# Mutating a minibinder against NifT

The target was the putative nitrogen fixation protein NifT from Gammaproteobacteria.

Target sequence: MPSVMLRENEGQLSLYIAKKDLEAMVVSLEHDSSDHWGGRIELDDGSAWYLDPMDKPKLPKTVRVRRA

Starting binder sequence: NKSKKEKMLSLMSDPIGHVMEKFQNGEVDSTFMDFVHDLAKSKEFKKGAKMFLKHSKDKKLKDFLKKFLPYLEKLNQ

Predicted structure:
């Protein structure tokens, strides 16, 4: 379960993947509520990941994700 | 169209800044330490970090990174 840094730049959500020193843009986030944020994450490279829902975090934030 | 070097410097500043802020504020939990251990294992990050030290104009991040890279090498032992 890799650790990634979630970040936002000019309204664009992205993931930084430490193991790869690589950034991918989030094109879809399943849950975007203040008290239910996360779920399925689709990246611009076509991959999909899952973040256990949480309260909407202040960004940047390190989280654990798994392949969806 | 930024040069390869400029893109690498931009990519590197956010993870370095995030790590610096967390250590300075004492906000070090297990999820953050997993991220740090992943950085320690990343040859790609270490290569980018060395380039950042050579070419970045951000003195604050460079000073932190000079201490952070030896720390990461110790974590790999």
């Amino acid at each position: 379960m890799p650790s990634v840094m979630l970040r936002e730049n000019e309204g664009q959500l992205s993931l930084y993947i430490a193991k790869k020193d690589l950034e991918a843009m989030v094109v879809s986030l399943e849950h975007d509520s203040s008290d239910h944020w996360g779920g399925r994450i689709e990246l611009d490279d076509g991959s999909a990941w899952y973040l256990d829902p949480m309260d909407k975090p202040k960004l940047p934030k390190t989280v654990r994700v798994r392949r969806a | 169209n930024k040069s390869k070097k400029e893109k690498m410097l931009s990519l590197m500043s956010d993870p370095i800044g995030h790590v610096m802020e967390k250590f300075q504020n004492g906000e070090v939990d297990s999820t953050f330490m997993d991220f740090v251990h992943d950085l320690a294992k990343s040859k790609e990050f270490k290569k980018g970090a060395k380039m950042f030290l050579k070419h970045s104009k951000d003195k604050k991040l460079k000073d932190f990174l000079k201490k952070f890279l030896p720390y990461l090498e110790k974590l790999n032992q």

All structures and binding effects described here were inferred by computation, and none was measured.

## Round 1: D14N/F32Y

Binder D14, in helix 1, formed a salt bridge with target R7, while F32, in helix 2, only grazed target T62. The double mutant ranked lower than the starting design, which remained the reference, meaning the best design so far. The variant could not be placed reliably on NifT. Asparagine lacks the charge that pairs with arginine, a plausible cause, although the tyrosine may also have contributed.

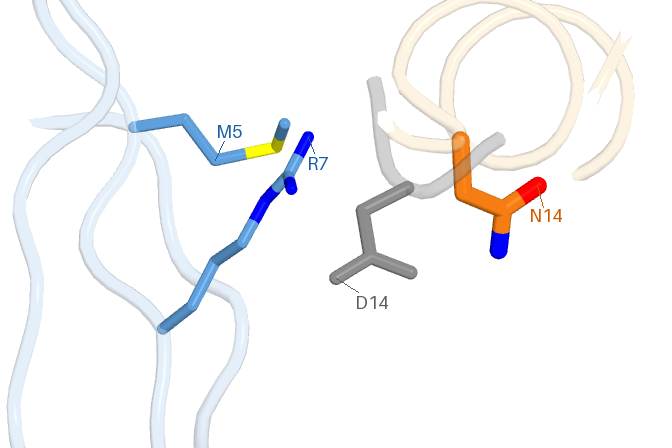
D14N near target M5 and R7, with the old side chain gray, the new one orange and target residues blue. Here and below, any dashes link polar atoms that lie close in one sampled model; the text counts only contacts that most of the models share.

## Round 2: F35M/L39I

In binder helix 2, F35 lay against target S3, V4, M5, Y16, A18 and T62, and L39 touched target A18. The pair underperformed in silico and was dropped. Its binding geometry was uncertain. Flexible methionine may cover this largely strand-built surface less well than a flat ring, and β-branched isoleucine is less suited to a helix than leucine.

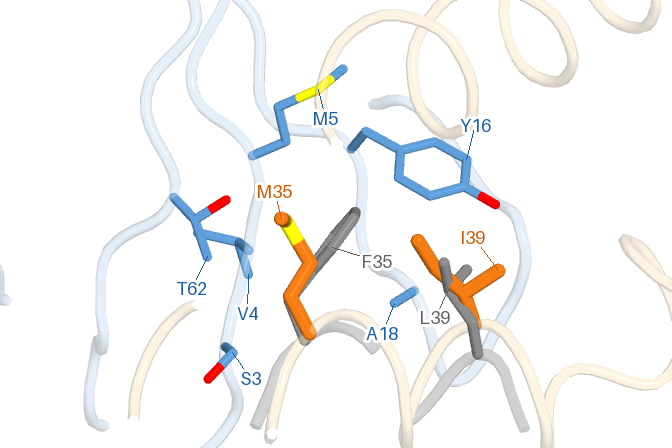
F35M/L39I overlaid on the reference pose, with target S3, V4, M5, Y16, A18 and T62.

## Round 3: F32L

Leucine replaced binder F32, the helix 2 ring that brushed target T62. This mutation came out ahead in the prediction and became the reference. L32 made the same marginal contact, so the interface did not explain the gain. A better fit within the binder itself was one possibility.

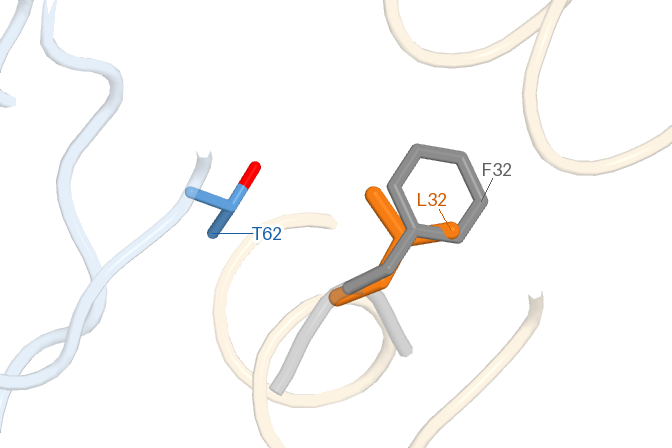
F32L beside target T62.

## Round 4: K22Q

Binder K22, in helix 1, had no persistent contact with NifT. With glutamine there, the design ranked far lower and was set aside. No dependable complex emerged. No lost contact accounted for this, though the lysine's charge may have mattered to the binder's fold or overall electrostatics.

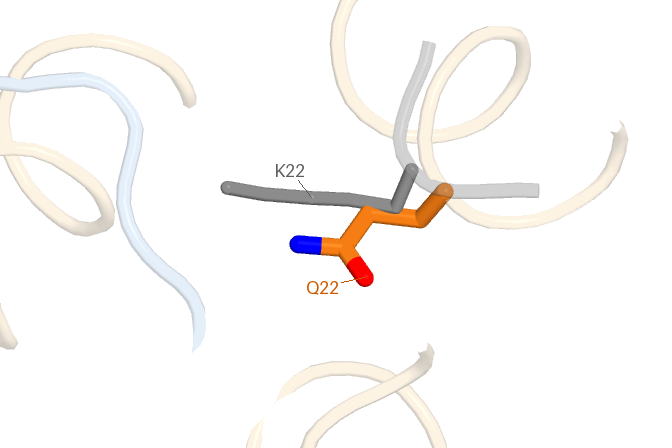
K22Q overlaid on the reference pose, with no target residue near enough to draw.

## Round 5: L11P/L39E

Two binder leucines changed: L11 in helix 1, which rested against target Y16 and E23, and L39 in helix 2, which met target A18. The mutations were predicted to destabilize the complex severely and were not kept. The binder's position was unresolved. Proline could have disrupted helix 1, while glutamate brought a charge to a nonpolar contact.

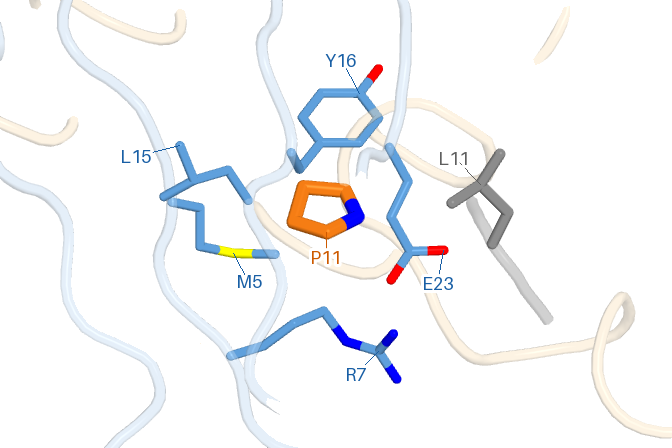
L11P overlaid on the reference pose, with target residues including R7, Y16 and E23.

## Round 6: H18Y/F35I

Binder H18, in helix 1, touched target M5, P60 and K61 and hydrogen-bonded to target T62. Binder F35 covered the adjoining patch around target M5 and Y16. The modelled interface deteriorated sharply, and the reference stood. With no trustworthy structure, the cause stayed open: tyrosine may have been too long to reproduce the histidine's hydrogen bond, or isoleucine too compact to replace the phenyl ring.

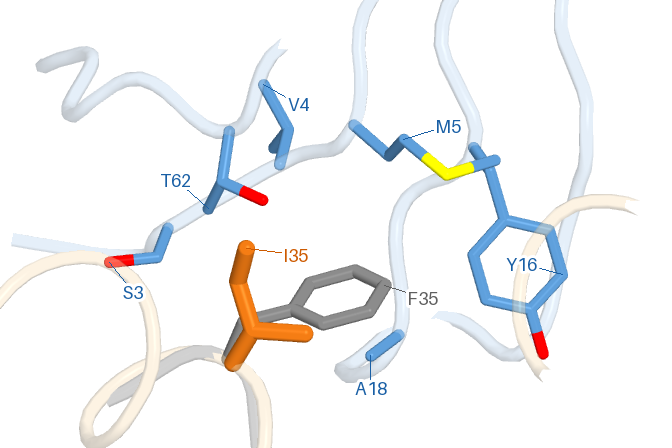
F35I on the reference pose, among target S3, V4, M5, Y16, A18 and T62.

## Round 7: L32H/F35L

Both mutations fell in binder helix 2, where L32 skimmed target T62 and F35 spanned the target's strands. The variant came out far behind in the prediction and was discarded. It had no well-defined placement. Leucine preserved hydrophobicity at position 35 but not the aromatic face, and a polar histidine at 32 may have disturbed local packing.

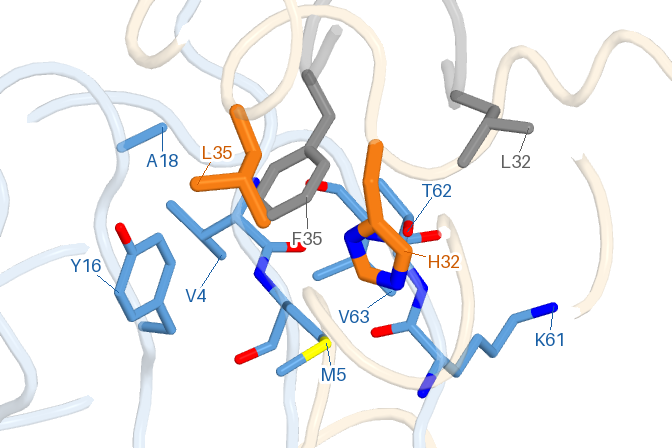
L32H/F35L on the reference pose, with target residues including M5, Y16 and T62.

## Round 8: T31K/D34N

In binder helix 2, T31 contacted target T62, V63 and R64, with a hydrogen bond to R64 and a backbone hydrogen bond to target S3. Binder D34 formed a salt bridge with the same arginine. This pair greatly underperformed in silico and was dropped. No reliable arrangement was found. Adding a positive charge while removing a negative one probably made this helical turn a poor partner for target R64.

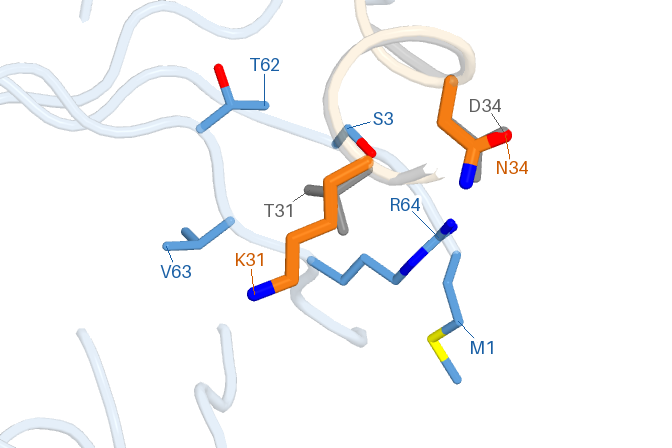
T31K/D34N on the reference pose, near target S3, T62, V63 and R64.

## Round 9: D14F/D34P

Binder D14 and D34 paired with target R7 and R64, respectively. Replacing both left the design ranked far lower, with the reference unchanged. The complex could not be modelled with confidence. Neither new side chain can form a salt bridge, and proline may also have distorted helix 2.

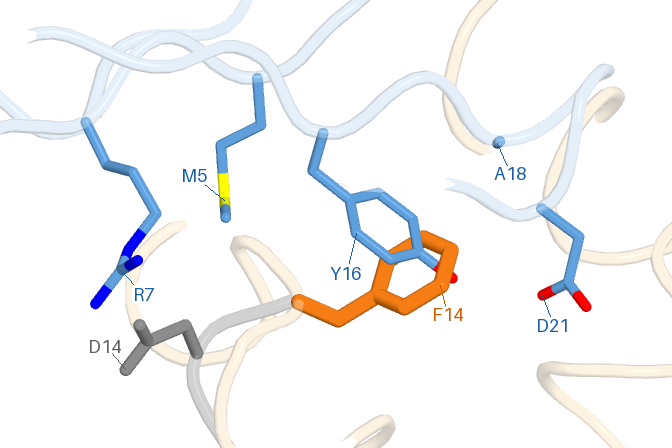
D14F on the reference pose, with target residues including M5, R7 and Y16.

## Round 10: D38N

Binder D38, in helix 2, lay against target K19. The swap to its amide was predicted to destabilize the complex strongly and was rejected. The new contacts could not be established. Because the two side chains are nearly the same size, the result suggested that negative charge mattered near the lysine, even though no salt bridge had been modelled.

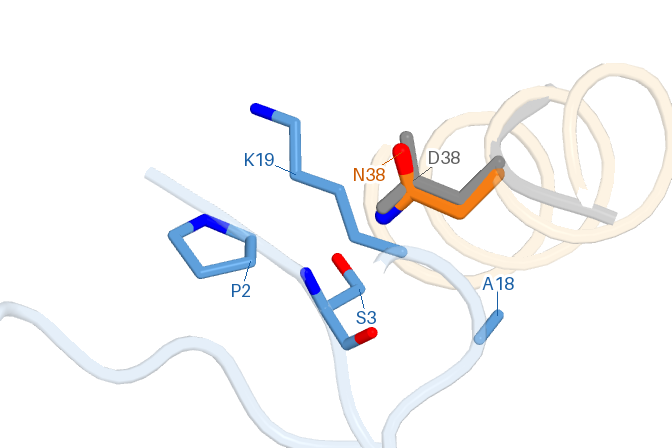
D38N on the reference pose, near target P2, S3, A18 and K19.

## Round 11: L11H/F35S

Binder L11 and F35 both touched target Y16, with L11 also reaching target E23 and F35 the patch around target M5. The mutant fell far behind in the prediction and was not retained. Its docking was ambiguous. Two polar replacements, one very small, probably stripped away much of the hydrophobic surface facing NifT.

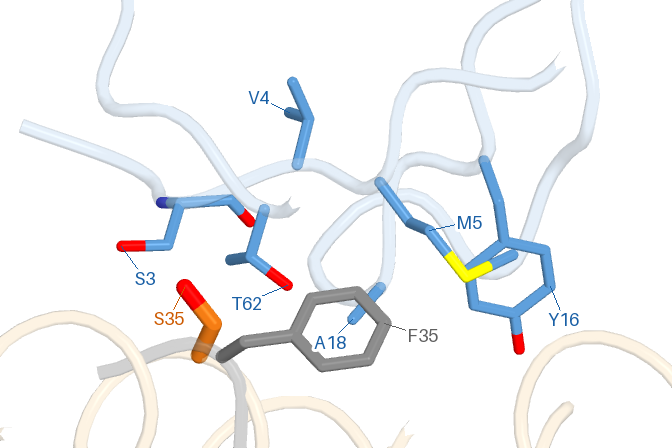
F35S on the reference pose, among target S3, V4, M5, Y16, A18 and T62.

## Round 12: P15K/T31N

Binder P15, in helix 1, sat against target M5 and Y16. Binder T31 lay along target T62, V63 and R64, hydrogen-bonding to R64 and, through the backbone, to target S3. The modelled interface improved greatly, and this variant became the reference.

K15 kept both of the proline's contacts and added a hydrogen bond to target Y16. N31 retained the backbone bond and still leaned on target R64, but gave up the threonine's other interactions. Elsewhere, binder S10 gained a hydrogen bond to target R7, binder L11 reached that arginine too, and binder D14 met target P60. Binder H18 lost contact with target M5, as did binder L39 with target A18. Removing proline may have let helix 1 settle more favorably, but neither mutation was tested alone.

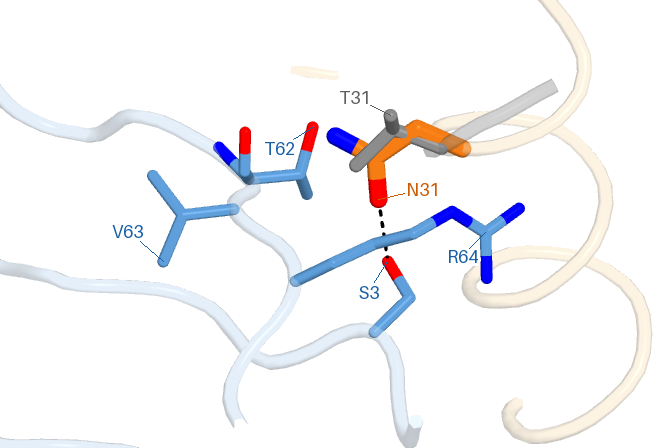
T31N with target S3, T62, V63 and R64.

## Round 13: E44T

Binder E44, in helix 3, touched and hydrogen-bonded to target Y16 and lay against the similarly charged target D21. Threonine underperformed in silico, so glutamate stayed. T44 formed a hydrogen bond to target D21 and no longer reached Y16. Relieving the apparent repulsion brought no net benefit. The lost contact or threonine's weaker preference for helices may have offset it.

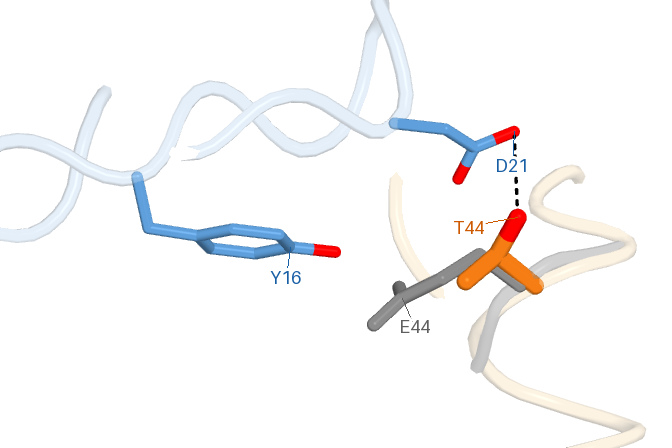
E44T beside target Y16 and D21.

## Round 14: S10L/D14I

In binder helix 1, S10 hydrogen-bonded to target R7, while D14 formed a salt bridge with it and touched target P60. The variant ranked far lower and was abandoned. It yielded no credible binding mode. Two hydrocarbon side chains would leave the arginine without these polar partners, a likely reason for the drop.

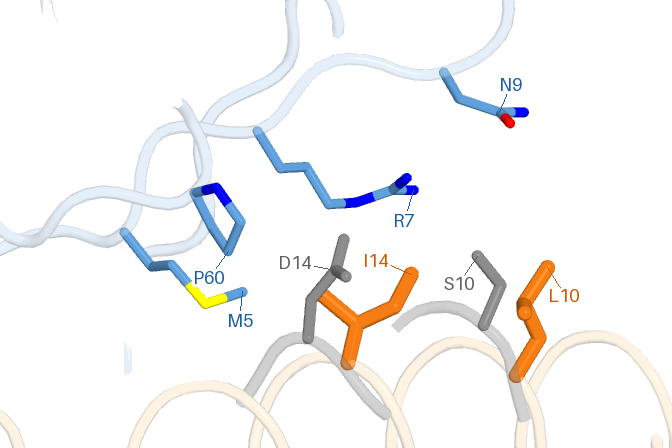
S10L/D14I with target M5, R7, N9 and P60.

## Round 15: L39K

Binder L39, in helix 2, rested against target Y16 in this reference. Lysine there was predicted to destabilize the complex markedly, and leucine was kept. The binder's orientation became uncertain. This single mutation suggested that the site needed compact nonpolar packing and accommodated a charge poorly, in keeping with the earlier variant containing L39E.

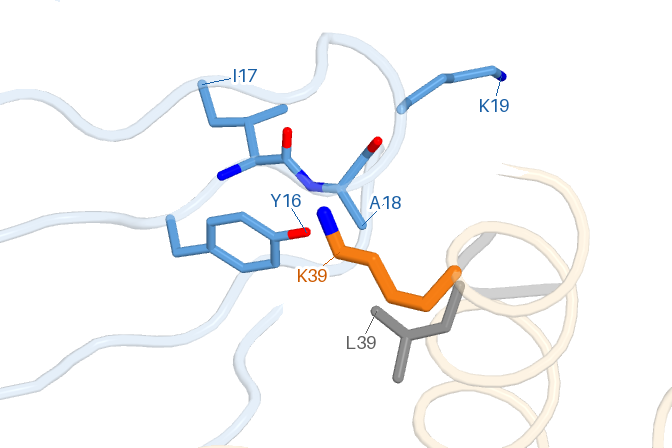
L39K on the reference pose, near target Y16, I17, A18 and K19.

## Round 16: K15T/E44D

Binder K15 touched target M5 and Y16, binder E44 touched target Y16 and D21, and each hydrogen-bonded to that tyrosine. The double mutant outperformed the reference in silico and replaced it.

T15 kept only the contact with target M5. D44 stayed against target D21 and made a backbone hydrogen bond to it, despite their like charges. Binder H18 regained contact with target M5. Both hydrogen bonds to target Y16 were therefore dispensable in this combination. Shorter side chains may have allowed a closer fit, though the gain could not be assigned to either one.

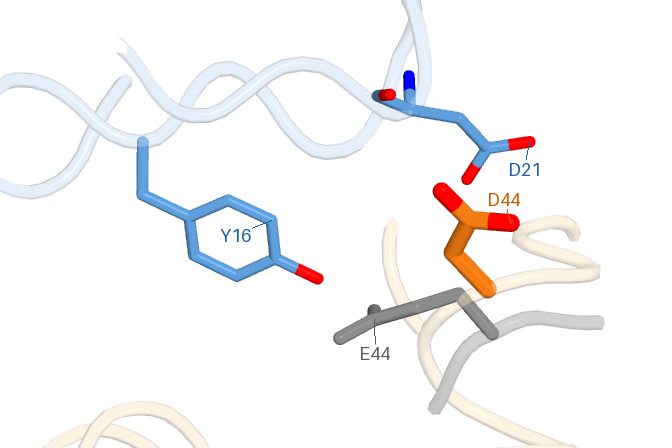
E44D beside target Y16 and D21.

## Round 17: K43I

Binder K43, in helix 3, made only glancing contact with target D21. The isoleucine variant ranked about level with the reference, which was retained. I43 was just as peripheral, suggesting that this side chain contributed little to the interface.

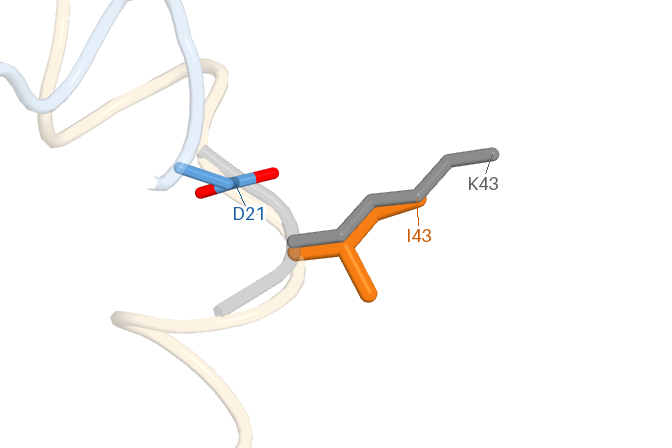
K43I near target D21.

## Round 18: S10Y/F35T

Binder S10 hydrogen-bonded to target R7 and N9, and binder F35 covered target S3, V4, M5, Y16 and T62. The modelled interface deteriorated severely, and neither mutation was carried forward. No convincing placement remained. Tyrosine may have crowded the serine's polar site, while threonine probably could not fill the space left by the ring.

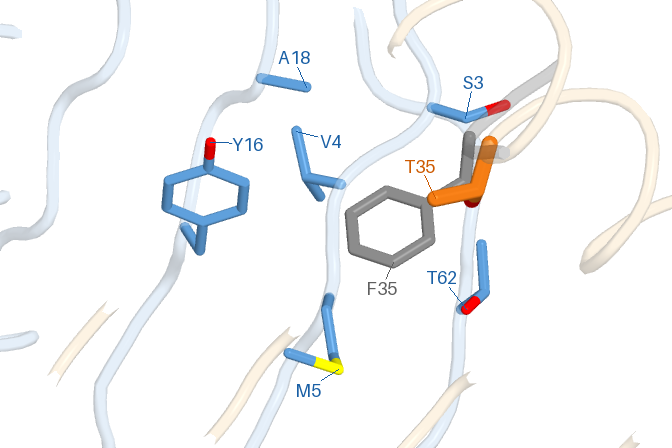
F35T on the reference pose, among target S3, V4, M5, Y16, A18 and T62.

## Round 19: D14N/D44S

Two binder carboxylates were removed: D14, the salt-bridge partner of target R7, and D44, which touched target D21 and made a backbone hydrogen bond to it. The pair came out behind in the prediction and was not adopted.

N14 still lay against target R7, with a hydrogen bond in place of the salt bridge. S44 preserved the contact and backbone bond to target D21 without the like-charge pairing, and binder L39 regained target A18. The lost salt bridge was the likeliest cost, consistent with round 1, although D14N was never tested alone.

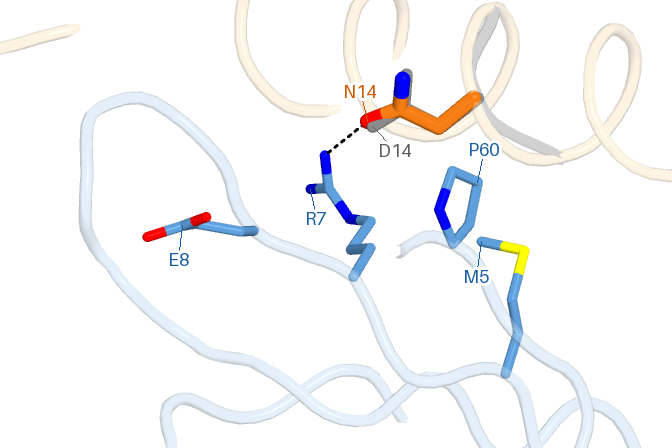
D14N with target M5, R7, E8 and P60.

## The final design

The best design was the round 16 reference, which carried P15T/T31N/F32L/E44D relative to the start. It ranked far higher than the starting binder, and its interface was predicted with confidence.

Final binder sequence: NKSKKEKMLSLMSDTIGHVMEKFQNGEVDSNLMDFVHDLAKSKDFKKGAKMFLKHSKDKKLKDFLKKFLPYLEKLNQ

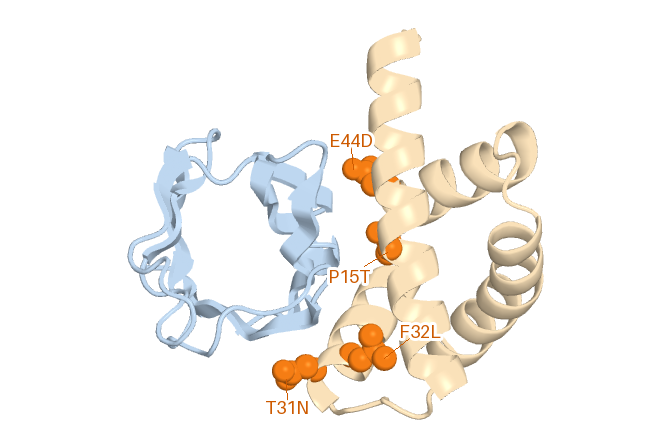
The final complex, with the target pale blue, the binder pale orange and side chains that differ from the start as orange spheres.

## What NifT wants from a binder

The predictions favored a hydrophobic center, with binder F35 spread across the strands around target M5 and Y16, and binder L11 and L39 also against Y16. Every variant replacing F35 ranked lower, though each carried a second mutation. Beside this center, binder H18 combined packing with hydrogen bonds to target P60 and T62.

Around it, the predictions favored acidic side chains facing the target's basic ones: binder D14 at target R7, D34 at target R64 and D38 at target K19, with only the last tested alone. Small polar residues completed the edge, with binder S10 at target R7 and N9, N31 at target S3 and R64, and D44 at target D21. The best model also had threonine at binder position 15, against target M5, and leucine at 32, while position 43 tolerated isoleucine.

The computed results argued against charges at binder position 39, smaller or polar replacements for F35, new prolines in the helices and neutralizing the acidic contacts. They also favored keeping binder K22, a reminder that a residue with no lasting target contact can still matter.